Recognizing a charged, polar surface on a Xanthomonas putative toxin

A surface rich in charged and hydroxyl-bearing side chains poses a hard problem for a binder. Water already solvates such groups well, so a partner must replace the interactions it displaces. The site considered here, on a putative toxin from Xanthomonas, was of this kind, and the binder was a 66-residue miniprotein. All structures and binding effects described below were computed, not measured.

Target sequence: MASEIRVLDAIGEVKNTEKIVTSHGSTIPDFQNVRQVGEIKDTKRVSDTAQLKAQREHANNTGRDHVVVTGENTKVSKTVEQQSKVIRRDDLGPLK

Starting binder: MSEEDDDDDFDEEDIEDFEREIRRTGSATAAIIALYGDFKDLDDPLTQAMISSFIRRFRRARRRRE

Backbone model:
């Protein structure tokens, strides 16, 4: 089962298909609601890429939180931890 | 804005992880896949050219921090 589908189900969100356009480029956040612009990263590392910068800019411009969902052992760059809300799950990223 | 004013910020820990993964996997391509292989952006129509561009950005960021 794709981890994206599992996480979306667990948090009660549907997959977002709306493209957002920002000064950093265009991206399609994994989920988007009245409070959040979110991305699910089932990865070993999360860096402050153009994708995340675009989502954060959009979140800020619309009064929302930028949320990045990662694994408990995912290495997350300092800027992302400081400027986005990182939510860690034990079923994503590398095992302990 | 020029390509060198990149949209991706790779800090020292990012570069150290990349180098460690290169040592572990034996390949810069394998290292990028191992670290960031969410694959939504990298697997779609992606080619070696796109992976190579990503690696070049990593190496450029590393040079700028040295």
């Amino acid at each position: 089962m794709a981890s994206e589908i599992r996480v979306l189900d667990a948090i009660g969100e549907v997959k977002n298909t709306e493209k957002i356009v920002t000064s950093h480029g265009s991206t399609i956040p994994d989920f988007q609601n009245v409070r959040q612009v979110g991305e699910i990263k089932d990865t070993k590392r999360v860096s402050d890429t153009a994708q995340l910068k675009a989502q954060r800019e959009h979140a800020n411009n619309t009064g929302r939180d930028h949320v990045v969902v990662t694994g408990e052992n995912t290495k997350v760059s300092k800027t992302v931890e400081q400027q986005s809300k990182v939510i860690r799950r034990d079923d994503l990223g590398p095992l302990k | 804005m020029s390509e060198e004013d990149d949209d991706d910020d790779f800090d020292e820990e990012d570069i150290e992880d990349f180098e460690r993964e290169i040592r572990r996997t034996g390949s810069a391509t394998a290292a990028i896949i191992a670290l960031y292989g969410d694959f939504k952006d990298l697997d779609d129509p992606l080619t070696q050219a796109m992976i190579s561009s990503f690696i070049r950005r990593f190496r450029r960021a590393r040079r700028r921090r040295e």

In the starting model, binder D14 and D17, on the first helix, formed salt bridges with target R45. On the second helix, L35 made backbone hydrogen bonds with target K44 and R45, while Y36 lay against R45 and S47. Each round altered the best design so far. Throughout, substituted residues belong to the binder and their contact partners to the target.

In round 1, the binder with D11H/A34E was predicted to fall far short of the starting design. D11, in the N-terminal loop, had made no stable contact, and A34, on the second helix, had only grazed target K44. The variant could not be placed reliably, leaving the loss unexplained.

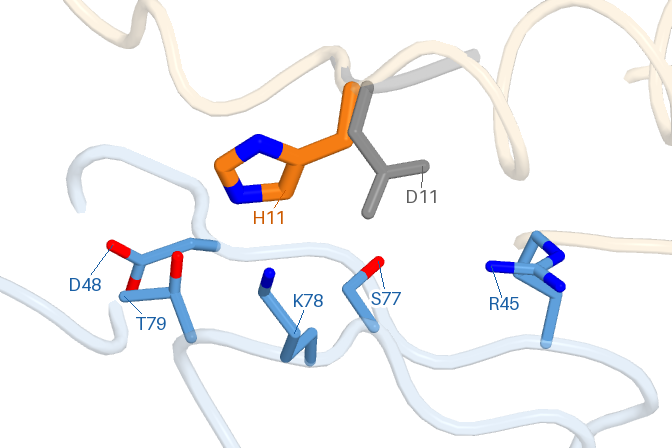
D11H overlaid on the earlier pose near target R45, D48 and S77, with the old side chain gray, the new one orange and target residues blue. Throughout, dashed lines are the polar contacts of just the one model drawn; the text counts only contacts that most of the models share.

Round 2 turned to D6R, which left predicted binding about the same. Binder D6 had brushed target K53, and the arginine found no lasting partner. This loop position apparently sat too far out for a charge reversal to matter.

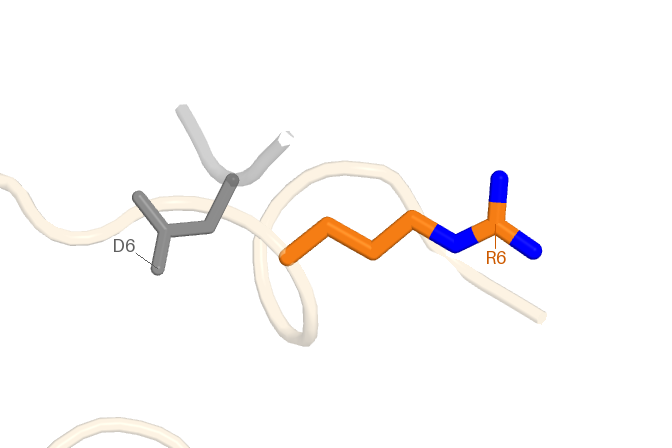
D6R with the old binder overlaid on the new pose, and no target residue near enough to draw.

For D38E, in round 3, the predicted outcome was essentially no change in affinity. The longer loop side chain traded packing on target T43 for packing and a salt bridge with K41, but remained near the like-charged E39. An exposed ion pair often gains little over solvation by water.

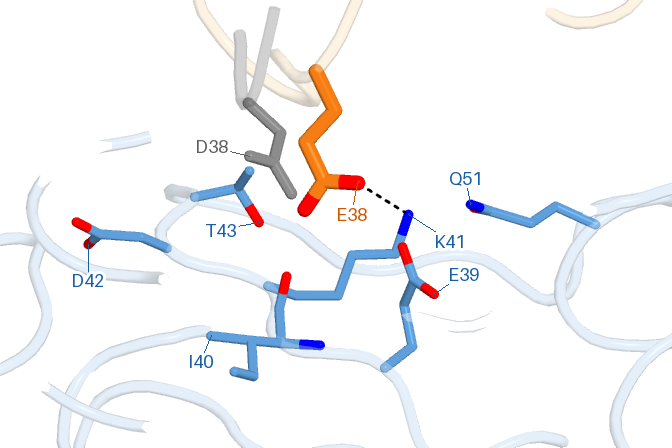
D38E beside target E39, K41 and T43.

Judged against the starting design, E13K/D41G in round 4 gave much weaker predicted binding. Binder E13, on the first helix, had skimmed target R45, while D41 had no regular partner. No reliable pose emerged. Repulsion between the new lysine and R45 was plausible, though glycine could also have loosened its loop.

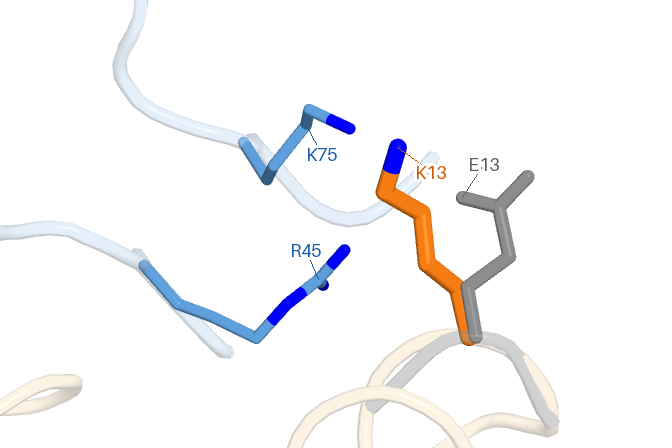
E13K overlaid on the earlier pose, with target R45 and K75.

In round 5, the model estimated that A34E/K40H hardly changed binding. Binder E34 gained packing and a salt bridge with target K44. H40 gave up the lysine's bridges to D30 and E39 but escaped the like charge of K15, and binder L35 stopped packing on R45. Gains and losses may have cancelled. Since E34 was tolerated here, D11H became the likelier culprit in round 1.

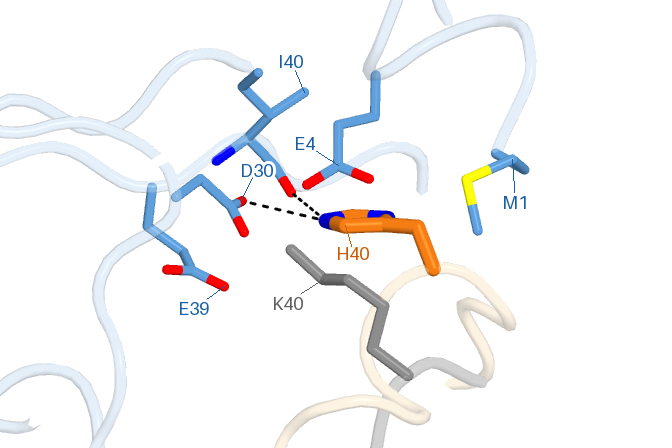
K40H among target M1, E4, D30 and E39.

The binder with E13R/K40I, in round 6, was predicted to bind far less well than the starting design, and had no dependable pose. Isoleucine could not keep the salt bridges of binder K40, but their loss had been survivable in round 5. A positive charge near target R45 was again suspect, although not tested alone.

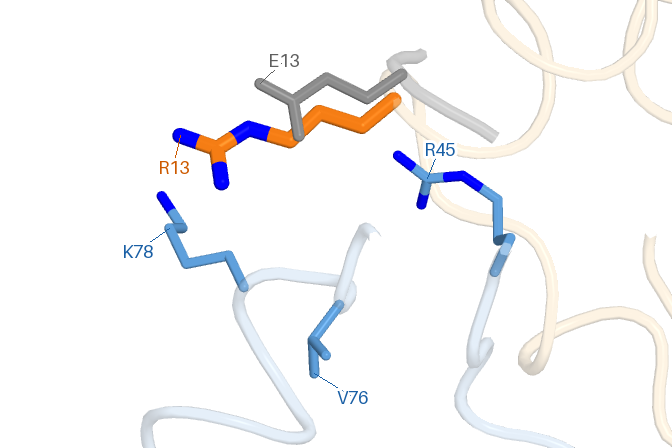
E13R overlaid on the earlier pose, with target R45, V76 and K78.

Round 7 brought L46M/F54L, which helped predicted binding. Neither position on the third helix had made steady contact before. Now binder M46 packed against target G25, S26, T27, A50 and Q51, L54 against T49, and the unchanged M50 against Q51. Binder D9 also reached the backbone of T79, and D14 met K75. Flexible methionine and smaller leucine may have let the helix settle onto these uncharged residues. The pair was carried forward.

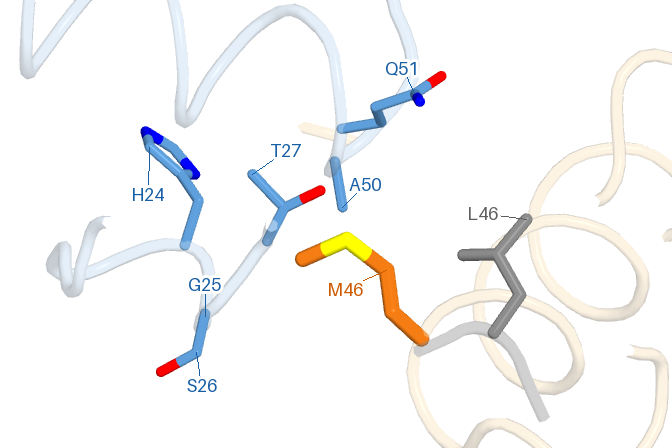
L46M with the old binder overlaid on the new pose, beside target G25, S26, T27, A50 and Q51.

For D17L/Y36P, in round 8, the prediction was a large loss of affinity, with no trustworthy pose. Leucine could not replace the salt bridge from binder D17 to target R45. Proline removed the ring that had covered R45, V46 and S47, and may have distorted the second helix. Either could have sufficed.

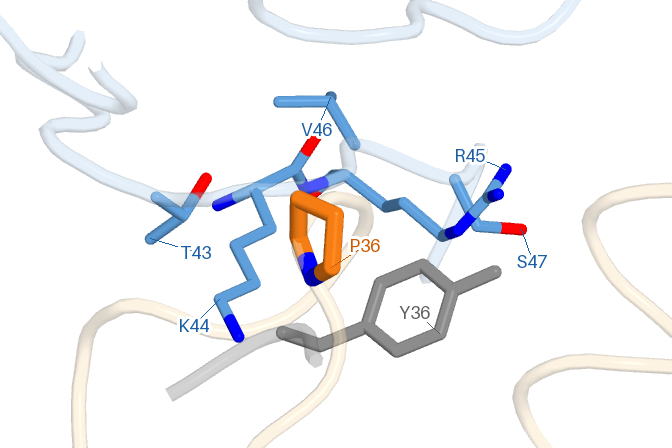
Y36P overlaid on the earlier pose, with target R45, V46 and S47.

Against the best design so far, D11E/L54K in round 9 sharply diminished predicted binding. Binder D11 had by now formed a salt bridge with target K75, whereas E11 merely grazed K78. K54 exchanged packing on T49 for a hydrogen bond to S47, and binder E13 lost its bridge to R45. Keeping the charge at position 11 had not preserved its ion pair, and the new polar bond was apparently poor compensation.

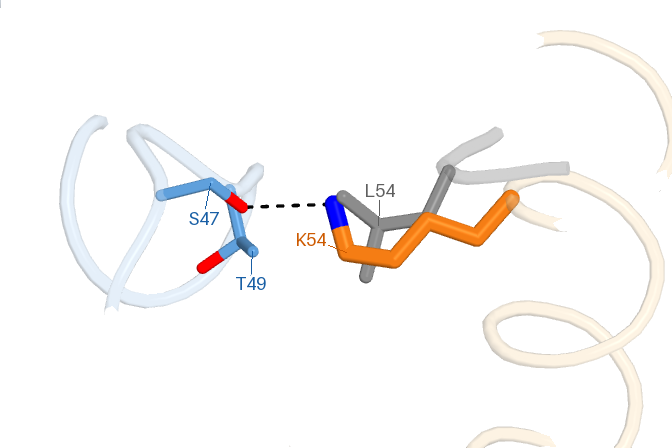
L54K beside target S47 and T49.

The model estimated that D9N/A34S, in round 10, left binding much as it was. Asparagine lost the hydrogen bonds that binder D9 had made with target S77 and T79, while binder D8 came to rest on D48. Serine, like alanine, only brushed K44. The acidic loop seemed able to rearrange at little cost.

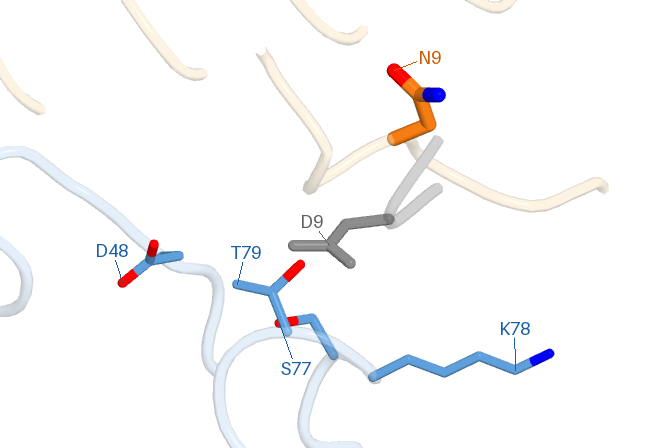
D9N near target D48, S77 and T79.

In round 11, the binder with E13N/D14E was predicted to underperform the best design so far by a wide margin. Both original residues had bridged target R45 and K75. N13 scarcely reached R45, E14 only packed against it, and binder D11 lost K75 too. The charge network appeared to depend on side-chain length as well as sign.

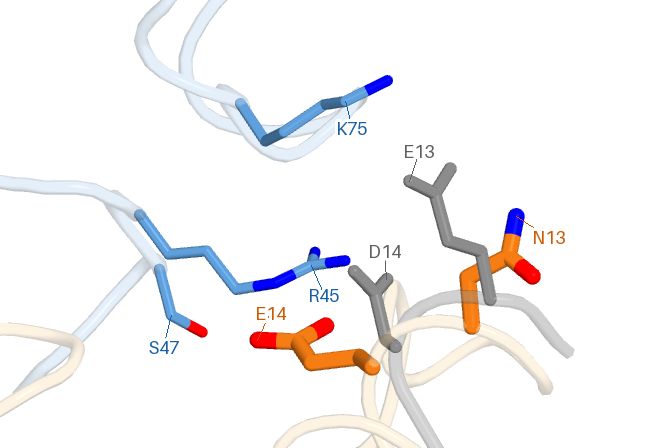
E13N/D14E with target R45, S47 and K75.

Round 12 concerned M50S/R59E, both on the third helix, and these hurt predicted binding. Binder S50 kept contact with target T49 and hydrogen-bonded to the backbone of A50, but lost methionine's packing on Q51. Binder D9 also let go of S77 and T79. Position 59 had no stable contact in either form, so reduced packing was the more direct explanation, though unproven.

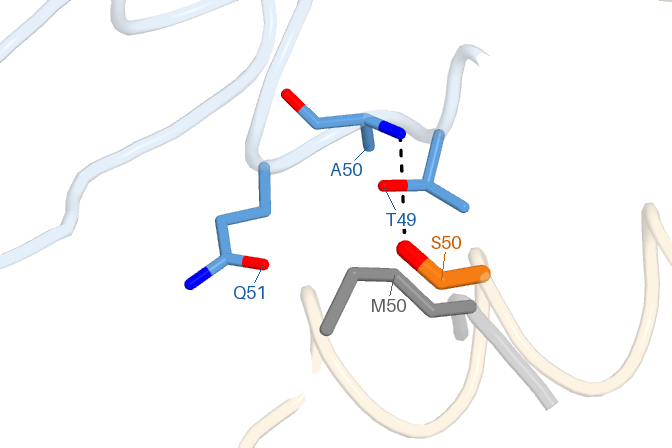
M50S beside target T49, A50 and Q51.

For F18M, in round 13, the predicted outcome was a gain of affinity. Neither side chain at this first-helix position held a contact with the target, and binder D9 lost its bonds to S77 and T79. The contacts did not explain the gain, which may have arisen within the binder's own fold. F18M joined L46M/F54L in the best design so far.

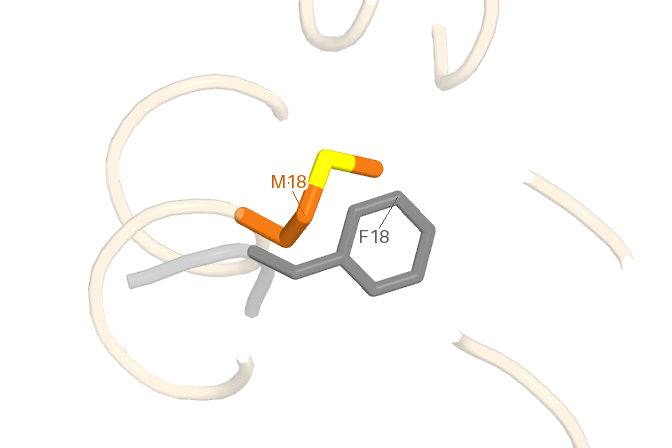
F18M, with no target residue near enough to draw.

Judged against that design, D38N in round 14 made no appreciable difference to predicted binding. The aspartate had only skirted target I40 through T43, and asparagine made no persistent contact. Charge at this position seemed dispensable.

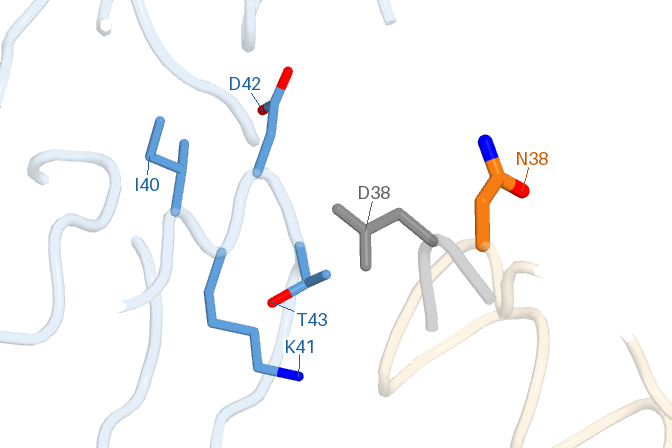
D38N near target I40, K41, D42 and T43.

In round 15, the model estimated that D8R/L35Y greatly diminished binding. Binder D8 had hydrogen-bonded to target T79, whereas R8 only grazed R45. Y35 still packed on K44 but lacked leucine's backbone bonds to K44 and R45. The pose shifted, and binder E13 and D17 lost R45. Either the bulkier ring or the reversed charge could have displaced the binder.

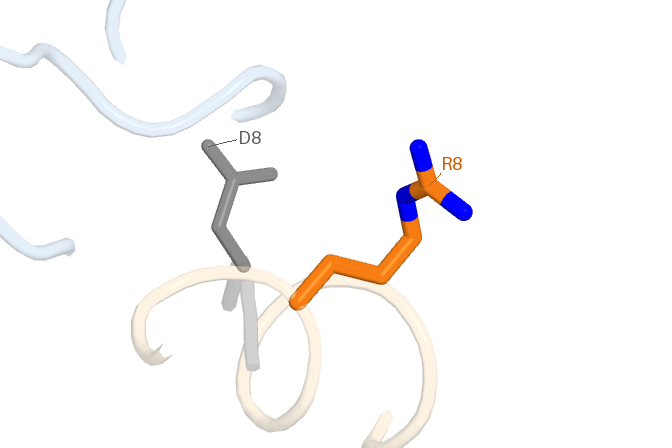
D8R with the old binder overlaid on the new pose, and no target residue near enough to draw.

The binder with E3A/D38E, in round 16, roughly matched the best design so far in predicted binding. Position 3 stayed out of steady contact, and E38 just brushed target K41 without the salt bridge of round 3. Both positions appeared peripheral.

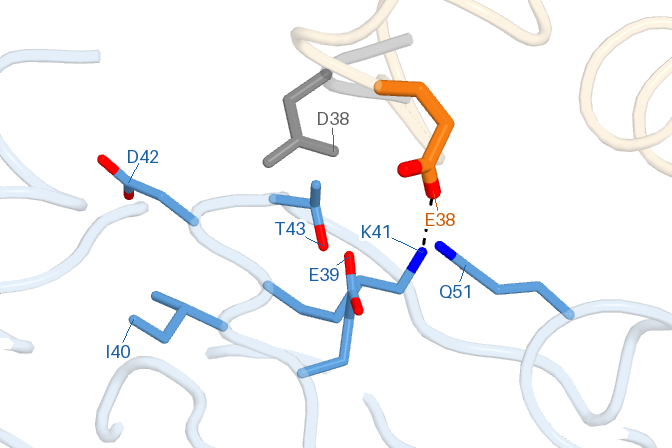
D38E near target E39, K41 and T43.

Round 17 took up Y36A, which badly hurt predicted binding. Tyrosine had packed along target R45, V46 and S47, while alanine hardly reached T43 and R45. Binder E13 and D17 lost their bridges to R45, and R57 its hydrogen bond to S47, although D6 gained a bridge to K53. This single substitution suggested that the ring both covered the target loop and held neighboring polar contacts in register.

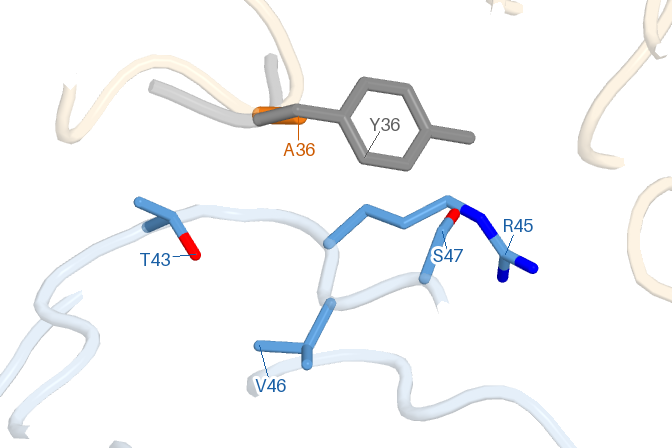
Y36A beside target T43, R45, V46 and S47.

For M46L/L54F, in round 18, the predicted outcome was a large loss of affinity. This reversal of round 7 removed the packing of binder position 46 on target G25, T27, A50 and Q51, and F54 only grazed S47. The pose shifted and binder M50 left T49. New bonds from binder D9 to S47 and D48 did not make up the loss, supporting the value of the pair without separating its members.

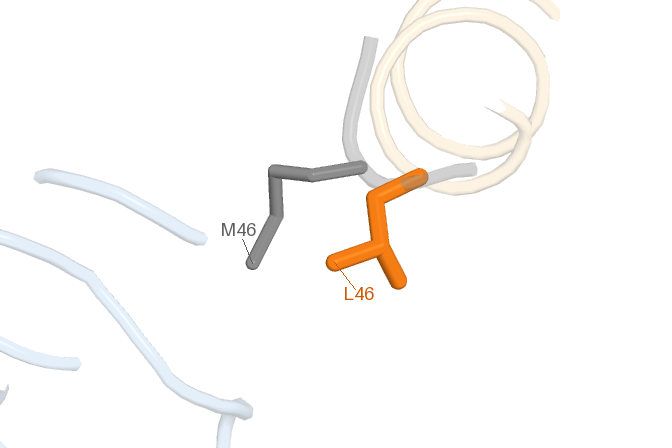
M46L with the old binder overlaid on the new pose, and no target residue near enough to draw.

Against the best design so far, D9E/I15V in round 19 improved predicted binding. Binder D9 had been without a steady partner, but E9 hydrogen-bonded to target S47, S77, T79 and the backbone of D48, despite that residue's like charge. Position 15 remained out of contact, while binder E13 lost its bridge to K75 and D14 its bridge to R45. Glutamate's extra reach was a plausible cause, although I15V could have contributed. Both were kept.

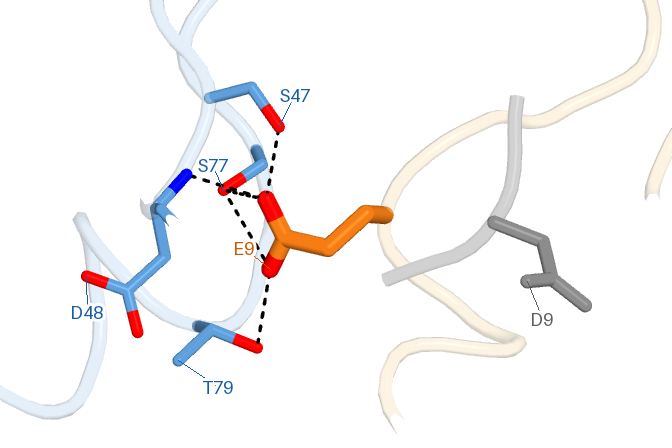
D9E among target S47, D48, S77 and T79.

The best design overall carried D9E/I15V/F18M/L46M/F54L. It was predicted to bind far better than the start, with a confidently modelled interface.

Final binder: MSEEDDDDEFDEEDVEDMEREIRRTGSATAAIIALYGDFKDLDDPMTQAMISSLIRRFRRARRRRE

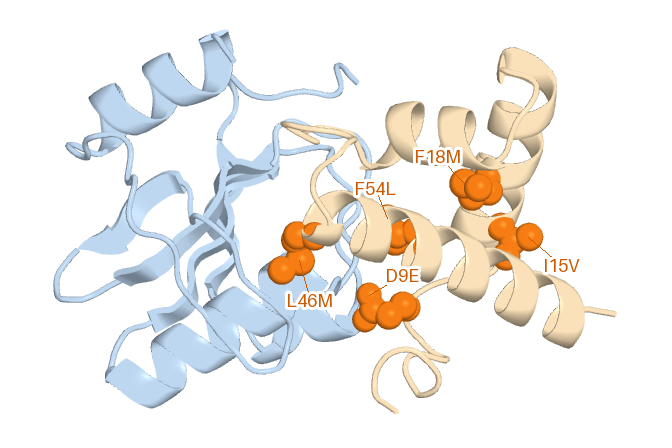
The final complex, with the target pale blue, the binder pale orange and side chains that differ from the start as orange spheres.

The predictions favored a binder organized around the target stretch from K44 to Q51. Binder Y36 supplied a broad ring over R45 through S47, and L35 supplied backbone pairing with K44 and R45. Acids of suitable length met the target's cations, with E13 and D17 at R45 and D11 and D14 at K75, while glutamate at position 9 reached the hydroxyls of S47, S77 and T79. On the third helix, the favored side chains were nonpolar and nonaromatic, with M46, M50 and L54 covering the patch around target G25, T27, T49 and Q51. Methionine was also preferred at binder position 18, for reasons the contacts did not reveal.

Binder positions 3, 6, 34 and 38 appeared tolerant. The clearest change to avoid was removing the ring of Y36. On the evidence of paired substitutions, the predictions also disfavored positive charge at position 13, altered lengths among the acids facing R45 and K75, a bulky residue at 35, and polar replacements for the packing residues of the third helix.